# Computed changes to an antibody Fv against a DUF3892 domain-containing protein

The target is a DUF3892 domain-containing protein from a Thermoplasmatota archaeon.

Target sequence: MLEDTLENIDYFVSAVKYDISDTKIKRVTTHEKKDQYGVGNPYEEAREDLVENIKKGAVYYTLVKNSDGEFDYNVGKKIEMIEVDGEDFLRTDSKEMNEDFLEDLQKINRLDF

Starting Fv, numbered sequentially along each chain: VH: EVQLQQSGAELVKPGASVKLSCTASGFDFTVTKFHWVKQRPEKGLEWIGRILPLLGNTKYDPKFQDKATITADTSSNTAYLQLSSLTSEDTAVYYCAGENHTDGVYWGQGTTLTVSS VL: DIQMTQSPASLSASVGETVTITCRASGNIDDDLAWYQQKQGKSPQLLVYNADNLLDGVPSRFSGSGSGTQYSLKINSLQPEDFGSYYCQHNYGYIATFGGGTKLEIK

Predicted complex (target, then binder):
Amino acid sequence: MLEDTLENIDYFVSAVKYDISDTKIKRVTTHEKKDQYGVGNPYEEAREDLVENIKKGAVYYTLVKNSDGEFDYNVGKKIEMIEVDGEDFLRTDSKEMNEDFLEDLQKINRLDF
Amino acid sequence: EVQLQQSGAELVKPGASVKLSCTASGFDFTVTKFHWVKQRPEKGLEWIGRILPLLGNTKYDPKFQDKATITADTSSNTAYLQLSSLTSEDTAVYYCAGENHTDGVYWGQGTTLTVSS
Amino acid sequence: DIQMTQSPASLSASVGETVTITCRASGNIDDDLAWYQQKQGKSPQLLVYNADNLLDGVPSRFSGSGSGTQYSLKINSLQPEDFGSYYCQHNYGYIATFGGGTKLEIK
Repeated sequence: MLEDTLENIDYFVSAVKYDISDTKIKRVTTHEKKDQYGVGNPYEEAREDLVENIKKGAVYYTLVKNSDGEFDYNVGKKIEMIEVDGEDFLRTDSKEMNEDFLEDLQKINRLDF
Repeated sequence: EVQLQQSGAELVKPGASVKLSCTASGFDFTVTKFHWVKQRPEKGLEWIGRILPLLGNTKYDPKFQDKATITADTSSNTAYLQLSSLTSEDTAVYYCAGENHTDGVYWGQGTTLTVSS
Repeated sequence: DIQMTQSPASLSASVGETVTITCRASGNIDDDLAWYQQKQGKSPQLLVYNADNLLDGVPSRFSGSGSGTQYSLKINSLQPEDFGSYYCQHNYGYIATFGGGTKLEIK
């Protein structure tokens, strides 16, 4: 059963940058899932592209740092699109709120074009 | 070592098309966004668009949407800019710039395009 | 689309002076602003990203500031190697846009 979850994942998200109001994602750090256990090199993905890919059926999960580990990330939660008042939001907690929210991800702090 | 090598200068006639290339080495091509930038002296820098090879998706400045086509070939680690229906307004230096998470932003050396009768 | 208005278009200054170049966006760009330097015949080089973060290796006499729609690049104690063209650039809304540029010349 739960092997189906891993086999159905297309992408992982390891970090997020929100807009100045902290209510909408600006961009994420995304990785292609390479094989059953592989994680590709990171790239920056705009919210618009993330939404478009989810609408086309792509499956995204978060990668969350171990709380005590100095190791790897763990596979986190599915990023789902939730509609509230006619607008789409990206969340991992399935709450109906007028905000994007990806649980337990570190914030992006790096150079961008 | 990260490098972006652009194709050589082009002299072409009005009405023709041209395809400029930008070959990358020293980083993962598929997760690098490749941007194209036009520079005419009186206009400064103009962003044309970009491609992310992994997804094959492109974005363009509306001014270039009917002029430019950006593609990528992962087998040769090369991004391309095709310009159609050339006029004297297309005479410029064209830069590629590569952007990725690991290596930051790197620029090619530029390709001079001259459109002349 | 968010337009960038960069001023001044040209600027003459002497070595040792302090200059300020400004960019105004037609809408809030949320600090998604970079500053580039371009010397004659060379590719652009990044100086500042996210409005006020200096790229490693850029001299500390350069500084970026601003927020919302108003941004500035300040160059203290100009050196001979600082003359050239400067461009601001935003990438807000998934489309990059450069300002019109500022040519900084020796007086």

All structures and effects described here are computed predictions, and none has been measured in a laboratory.

## 1. VH L54I, L55V and E99D

The VH L54I/L55V/E99D variant shows reduced predicted binding compared with the starting Fv, which remains the incumbent, or best design so far. In the incumbent, VH L54 lies against target E32 and Y43, and VH L55 against target Y11. VH E99 hydrogen-bonds to the backbone of the target's C-terminal F113, close to the like charge of target D112. The variant has no reliable pose, so the loss cannot be traced to particular contacts.

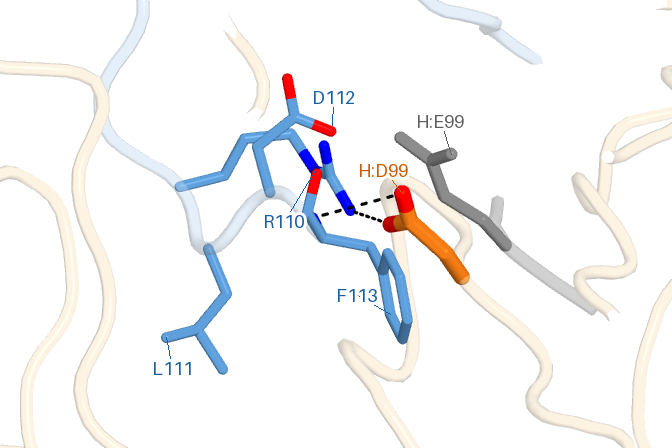
VH E99D near target R110, L111, D112 and F113, with the old side chain in gray, the new one in orange and target residues in blue. Dashes in these pictures mark polar contacts in a single prediction; the description keeps to bonds found in a majority of the models.

## 2. VH A97Y and VL Y94K

Relative to the incumbent, VH A97Y with VL Y94K is predicted to bind far worse. VH A97, at the base of CDR-H3, touches target F113, while VL Y94 rests on target A46 and E48. The model cannot place the variant with confidence. Tyrosine may crowd F113, and lysine may poorly replace a flat ring.

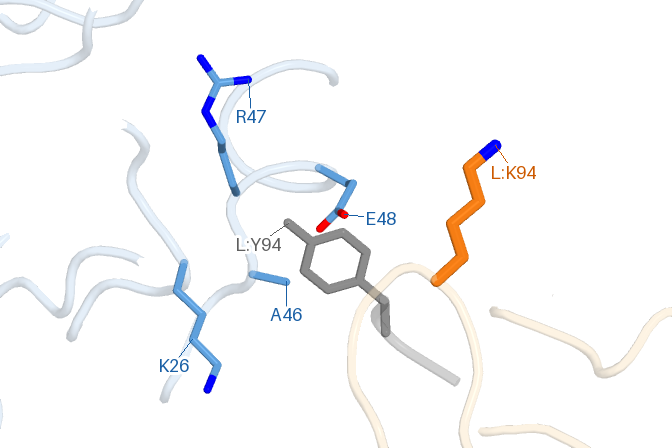
VL Y94K beside target K26, A46, R47 and E48.

## 3. VH K33T and H101V

VH K33T with H101V appears roughly inconsequential for predicted binding and is not retained. In CDR-H1, threonine gives up the hydrogen bond from VH K33 to the target E44 backbone. In CDR-H3, valine loses the histidine's hydrogen bonds to target E44 and R110 but fits against target P42, Y43, E44 and R110. The broader packing may offset the lost bonds.

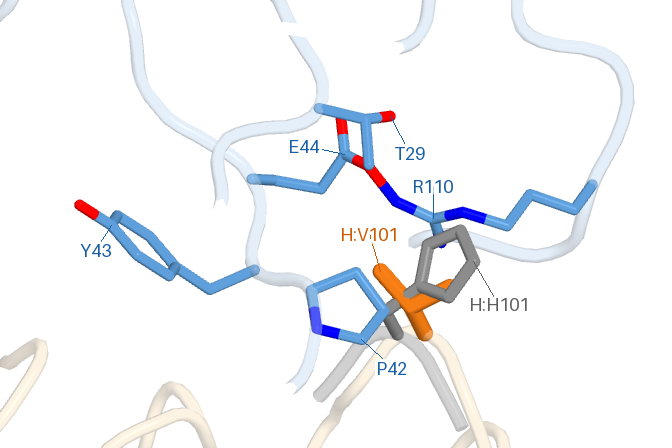
VH H101V among target T29, P42, Y43, E44 and R110.

## 4. VH K33G and VL N91R

With VH K33G and VL N91R in place, modelled engagement of the target is far worse, and the pose is uncertain. Glycine removes the side chain that bonds to target E44, a bond design 3 loses without net cost. VL N91, in CDR-L3, touches target F113 and bonds to its backbone. Arginine may be too large there, although glycine's flexibility could also contribute.

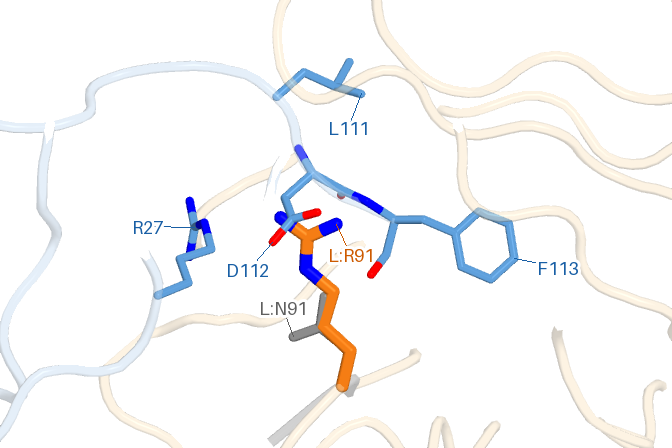
VL N91R near target R27, L111, D112 and F113, with the variant overlaid on the earlier pose.

## 5. VH K33Y and E99D

Under VH K33Y and E99D, predicted affinity goes up, and this design becomes the incumbent. The pose shifts: VH Y33 trades the bond to target E44 for hydrogen bonds to the target A46 backbone and D49. The shorter VH D99 only grazes target F113 and is no longer close to target D112. New contacts and reduced repulsion may both help, outweighing the lost contacts of VH D28 and V31 with target N41.

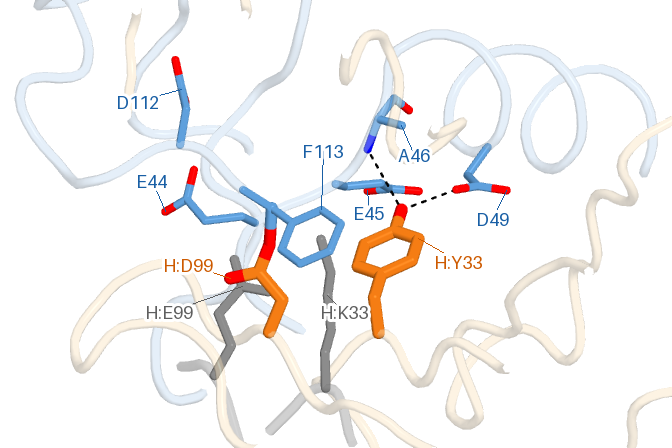
VH K33Y and E99D with target E44, E45, A46, D49, D112 and F113.

## 6. VH N57Q, VH V105M and VL D32F

In this binder, VH N57Q, VH V105M and VL D32F sharply reduce predicted binding. In the incumbent, VH N57 hydrogen-bonds to target D49 and K56, VH V105 touches target F113, and VL D32 forms a salt bridge with target K26. No dependable pose emerges. Phenylalanine cannot keep the salt bridge, and the two longer VH side chains may fit poorly.

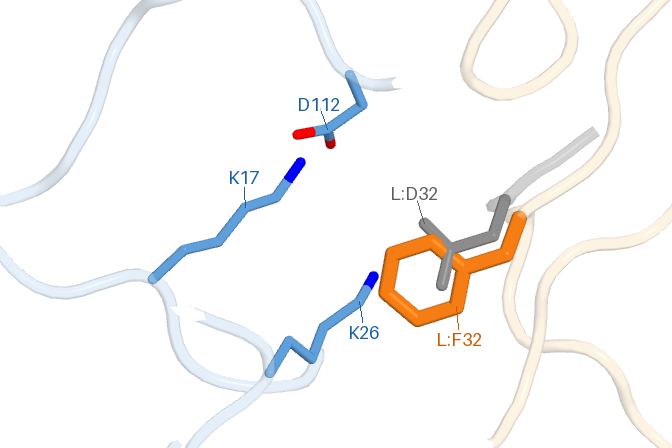
VL D32F near target K17, K26 and D112, with the variant overlaid on the earlier pose.

## 7. VH R50I and VL I95V

The VH R50I/VL I95V variant shows greatly reduced predicted binding and cannot be positioned reliably. VH R50, in CDR-H2, forms a salt bridge with target D49, whereas VL I95 makes no consistent target contact. The arginine's removal is the likelier cause, though it is not tested alone.

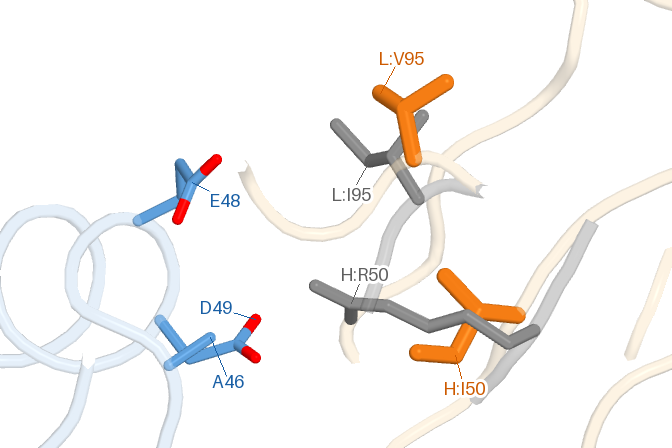
VH R50I and VL I95V near target A46, E48 and D49, with the variant overlaid on the earlier pose.

## 8. VH R50W and VL D30N

Relative to the incumbent, VH R50W with VL D30N is expected to bind far worse. VL D30, in CDR-L1, lies against target D19 and I20, bonds to the I20 backbone and pairs with target K26. The pose is unresolved, but neither new residue is charged, so the salt bridges to target D49 and K26 cannot persist at these positions.

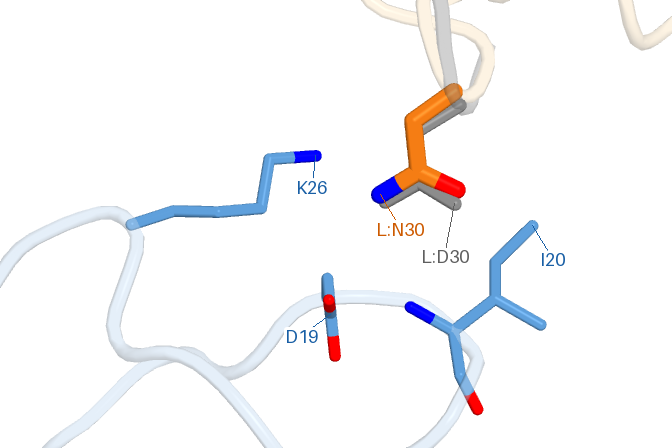
VL D30N near target D19, I20 and K26, with the variant overlaid on the earlier pose.

## 9. VH R50K and L54Y

VH R50K with L54Y appears highly detrimental to predicted binding, and no trustworthy pose results. Lysine preserves the charge facing target D49 but lacks arginine's reach and planar head. Tyrosine may also fit less well than VH L54 against target E32 and Y43.

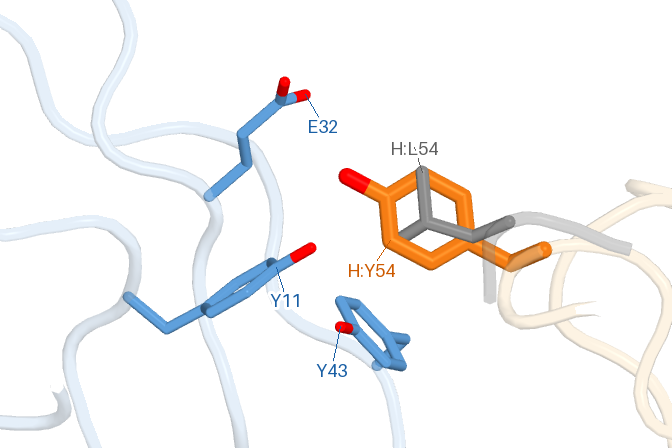
VH L54Y beside target Y11, E32 and Y43.

## 10. VH H101V, VL N91D and VL Y92D

With VH H101V, VL N91D and VL Y92D in place, the target is predicted to be engaged better, making this the incumbent. The pose shifts, and position 101 of VH exchanges contacts with target R27, E44 and F113 for packing against target P42, Y43 and R110. VL D91 touches target F113 in place of the asparagine's hydrogen bond. VL D92 bonds through its backbone to target R27, where tyrosine had no regular contact.

VH D28 and V31 regain target N41, and VH Y33 moves from target A46 and D49 to E44. The added acids may suit the nearby basic target residues, but no change can be credited alone.

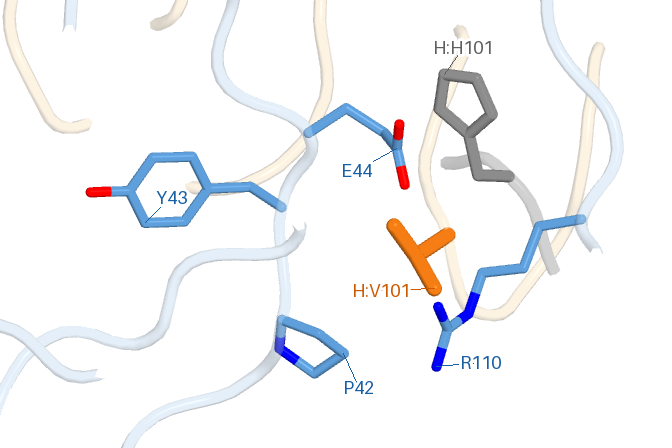
VH H101V among target P42, Y43, E44 and R110, with the old binder overlaid on the new pose.

## 11. VH V31I, VH L54F and VL D30G

Under VH V31I, VH L54F and VL D30G, predicted affinity drops steeply and the pose becomes uncertain. VH V31 and L54 both touch target Y43, and larger replacements may fit it poorly. Glycine also removes the VL D30 carboxylate that pairs with target K26.

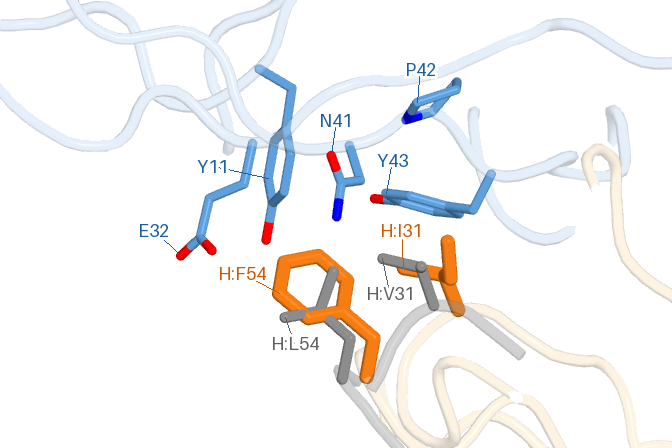
VH L54F and V31I with target Y11, E32, N41, P42 and Y43.

## 12. VH V101W and VL D91M

In this binder, VH V101W with VL D91M reduces predicted binding. Tryptophan leaves the valine's site at target P42, Y43 and R110 for target R27 and E44, and methionine loses the aspartate's contact with target F113. The pose slips back toward that of design 5, again releasing target N41. A compact residue at VH 101 may suit the incumbent's pose better.

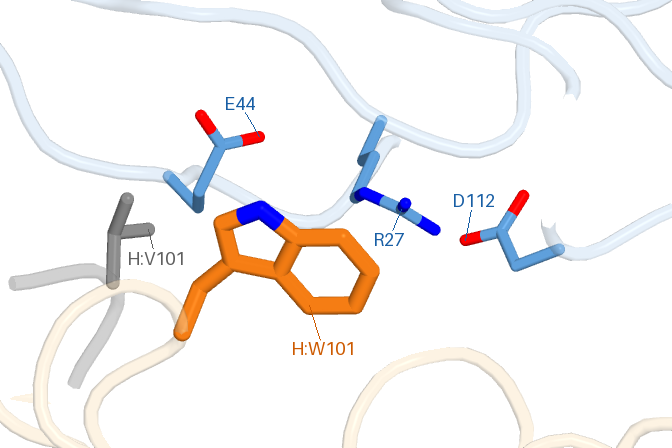
VH V101W near target R27, E44 and D112, with the old binder overlaid on the new pose.

## 13. VH L52D, L55V and N57D

The VH L52D/L55V/N57D variant shows much weaker predicted binding, with no credible placement. In the incumbent, these CDR-H2 residues meet target Y43, Y11 and D49, respectively. Aspartate is a poor substitute for leucine against an aromatic ring, and VH D57 would probably repel target D49.

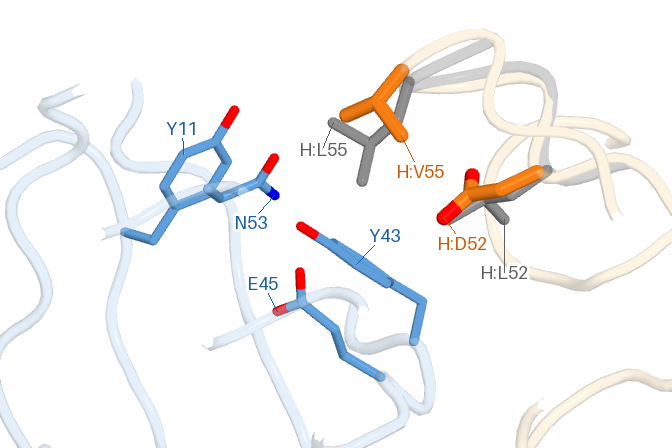
VH L55V and L52D near target Y11, Y43, E45 and N53, with the variant overlaid on the earlier pose.

## 14. VL N28H and D30Y

Relative to the incumbent, VL N28H with D30Y is predicted to bind far worse, and its pose is undetermined. VL N28 only brushes target I20, while VL D30 forms the salt bridge to target K26. Asparagine, glycine and tyrosine all remove that charge and all accompany large losses, suggesting that it matters.

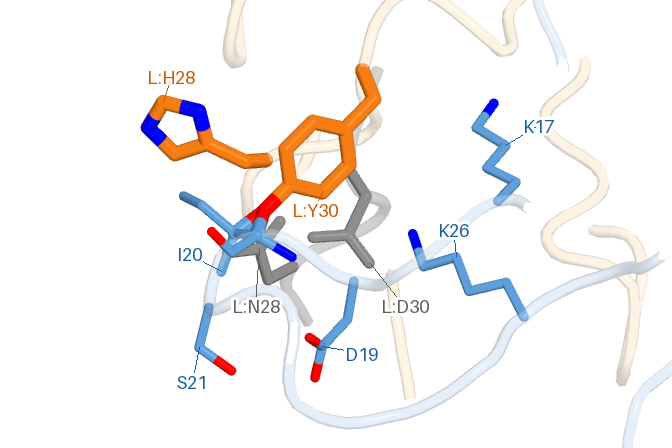
VL D30Y and N28H beside target K17, D19, I20, S21 and K26.

## 15. VH T102L and D103E

VH T102L with D103E appears beneficial to predicted binding, and both carry into the new incumbent. In CDR-H3, threonine only skims target P42, whereas leucine settles against target N41 and P42. Neither acid at VH 103 holds a target contact, so the leucine's larger nonpolar surface is the more plausible contributor. Hydrogen bonds from VH N57 to target D49 and from VL D92 to target R27 are lost.

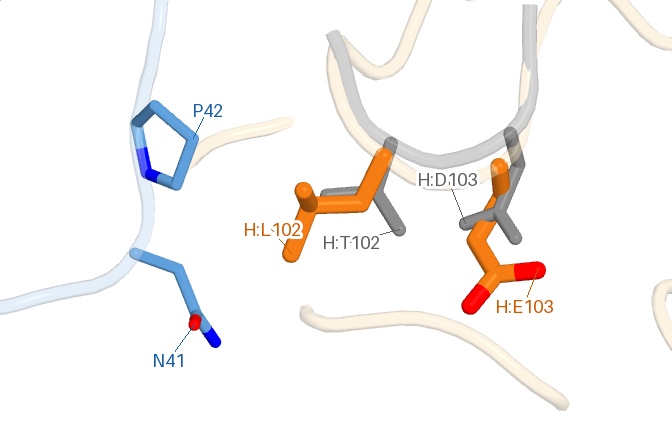
VH T102L and D103E beside target N41 and P42.

## 16. VH Y33I and L55N

With VH Y33I and L55N in place, modelled engagement improves, and this design takes over as incumbent. The local contacts do not explain the gain: isoleucine gives up the tyrosine's hydrogen bond and most of its contact with target E44, and asparagine loses the leucine's contact with target Y11. The benefit may be indirect, as VH W47 now reaches target F113 and VH V105 reaches target L111. VH K59 replaces VH R50 in the salt bridge to target D49.

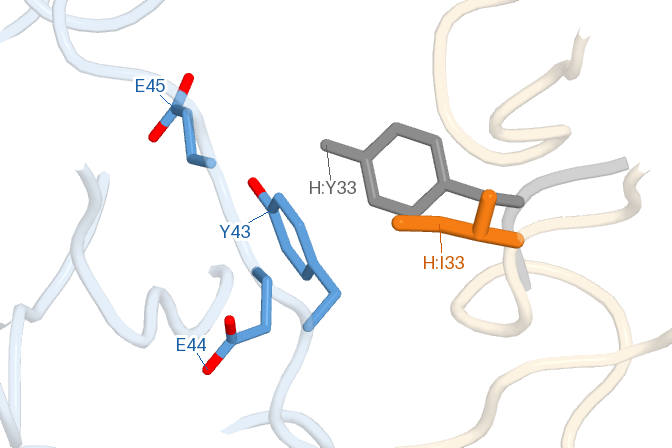
VH Y33I near target Y43, E44 and E45.

## 17. VH K59Y and L102G

Under VH K59Y and L102G, predicted affinity falls sharply. Tyrosine reduces the salt bridge with target D49 to a hydrogen bond, and glycine abandons the leucine's contacts with target N41 and P42. VH V31 also loses target N41, and VL D30 its contact with target D19 and bond to I20. Either change could contribute.

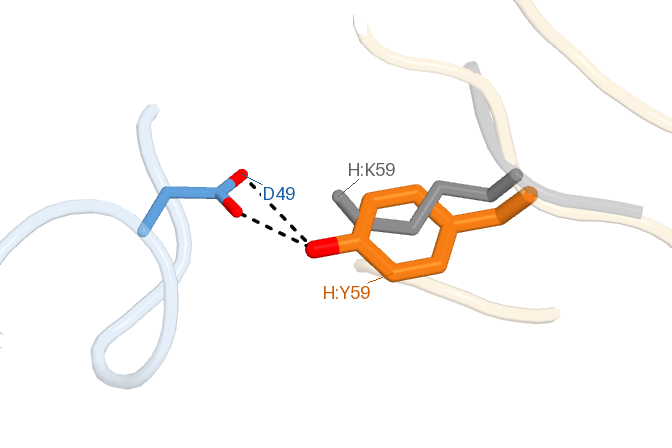
VH K59Y beside target D49.

## 18. VH L54V and VL N53D

In this binder, VH L54V with VL N53D reduces predicted binding. Valine keeps the leucine's contact with target Y43. In CDR-L2, VL 53 goes from grazing target N109 to a salt bridge with target R110. However, the pose shifts and VH H35, W47 and A97 lose target F113, which probably outweighs the new charge pair.

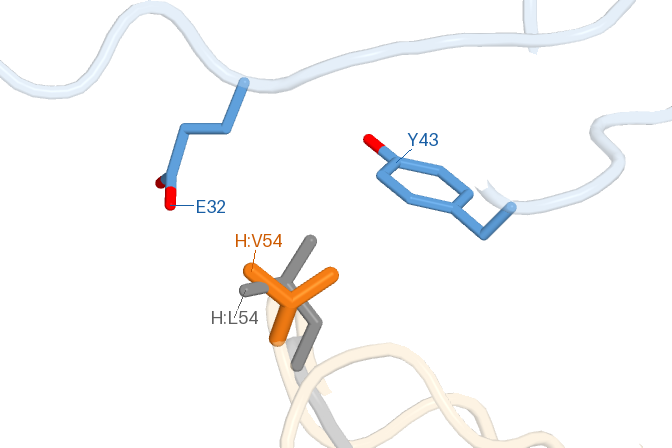
VH L54V near target E32 and Y43.

## Overall best design

Design 16 is the overall best, with a confidently modelled interface and far better predicted binding than the start. It carries VH K33I, L55N, E99D, H101V, T102L and D103E, with VL N91D and Y92D.

Final sequence: VH: EVQLQQSGAELVKPGASVKLSCTASGFDFTVTIFHWVKQRPEKGLEWIGRILPLNGNTKYDPKFQDKATITADTSSNTAYLQLSSLTSEDTAVYYCAGDNVLEGVYWGQGTTLTVSS VL: DIQMTQSPASLSASVGETVTITCRASGNIDDDLAWYQQKQGKSPQLLVYNADNLLDGVPSRFSGSGSGTQYSLKINSLQPEDFGSYYCQHDDGYIATFGGGTKLEIK

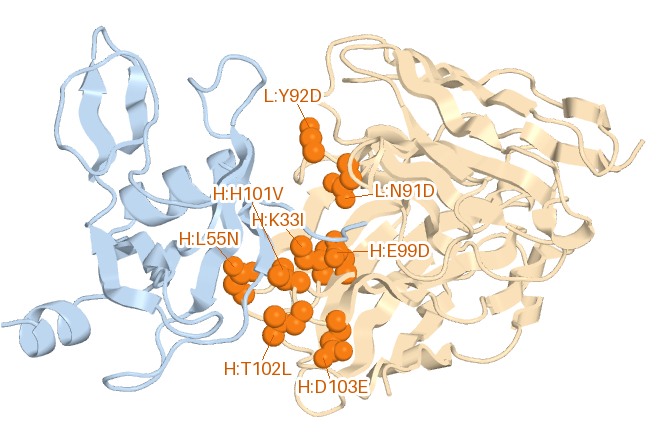
The final complex, with the target in pale blue, the binder in pale orange and side chains that differ from the start as orange spheres.

## What the predictions favor against this target

Because the changes come in groups, these preferences are inferences. The predictions favor enclosing target F113 between the chains, using VH H35, W47, A97, D99, V105 and W107 with VL Q89 and D91. VL L46, Y49 and L55 cover target L111, and VH D99 pairs with target R110. Short side chains appear preferable at VH 97 and VL 91.

Target N41, P42 and Y43 favor aliphatic partners: valine at VH 31 and 101, and leucine at VH 52, 54 and 102. Basic target K17, K26 and R27 favor acids at VL 30 and 32. On the acidic side, target D49 takes VH K59 and N57, and target E48 takes VL Y94. VH R50 is best kept, since every replacement accompanies a large predicted loss, although its salt bridge is absent from the final model.

The predictions argue against neutralizing the CDR-L1 acids, adding acids to CDR-H2, replacing VH L54, putting bulky residues beside target F113 or at VH 101, and gaining a peripheral salt bridge at the expense of F113 packing.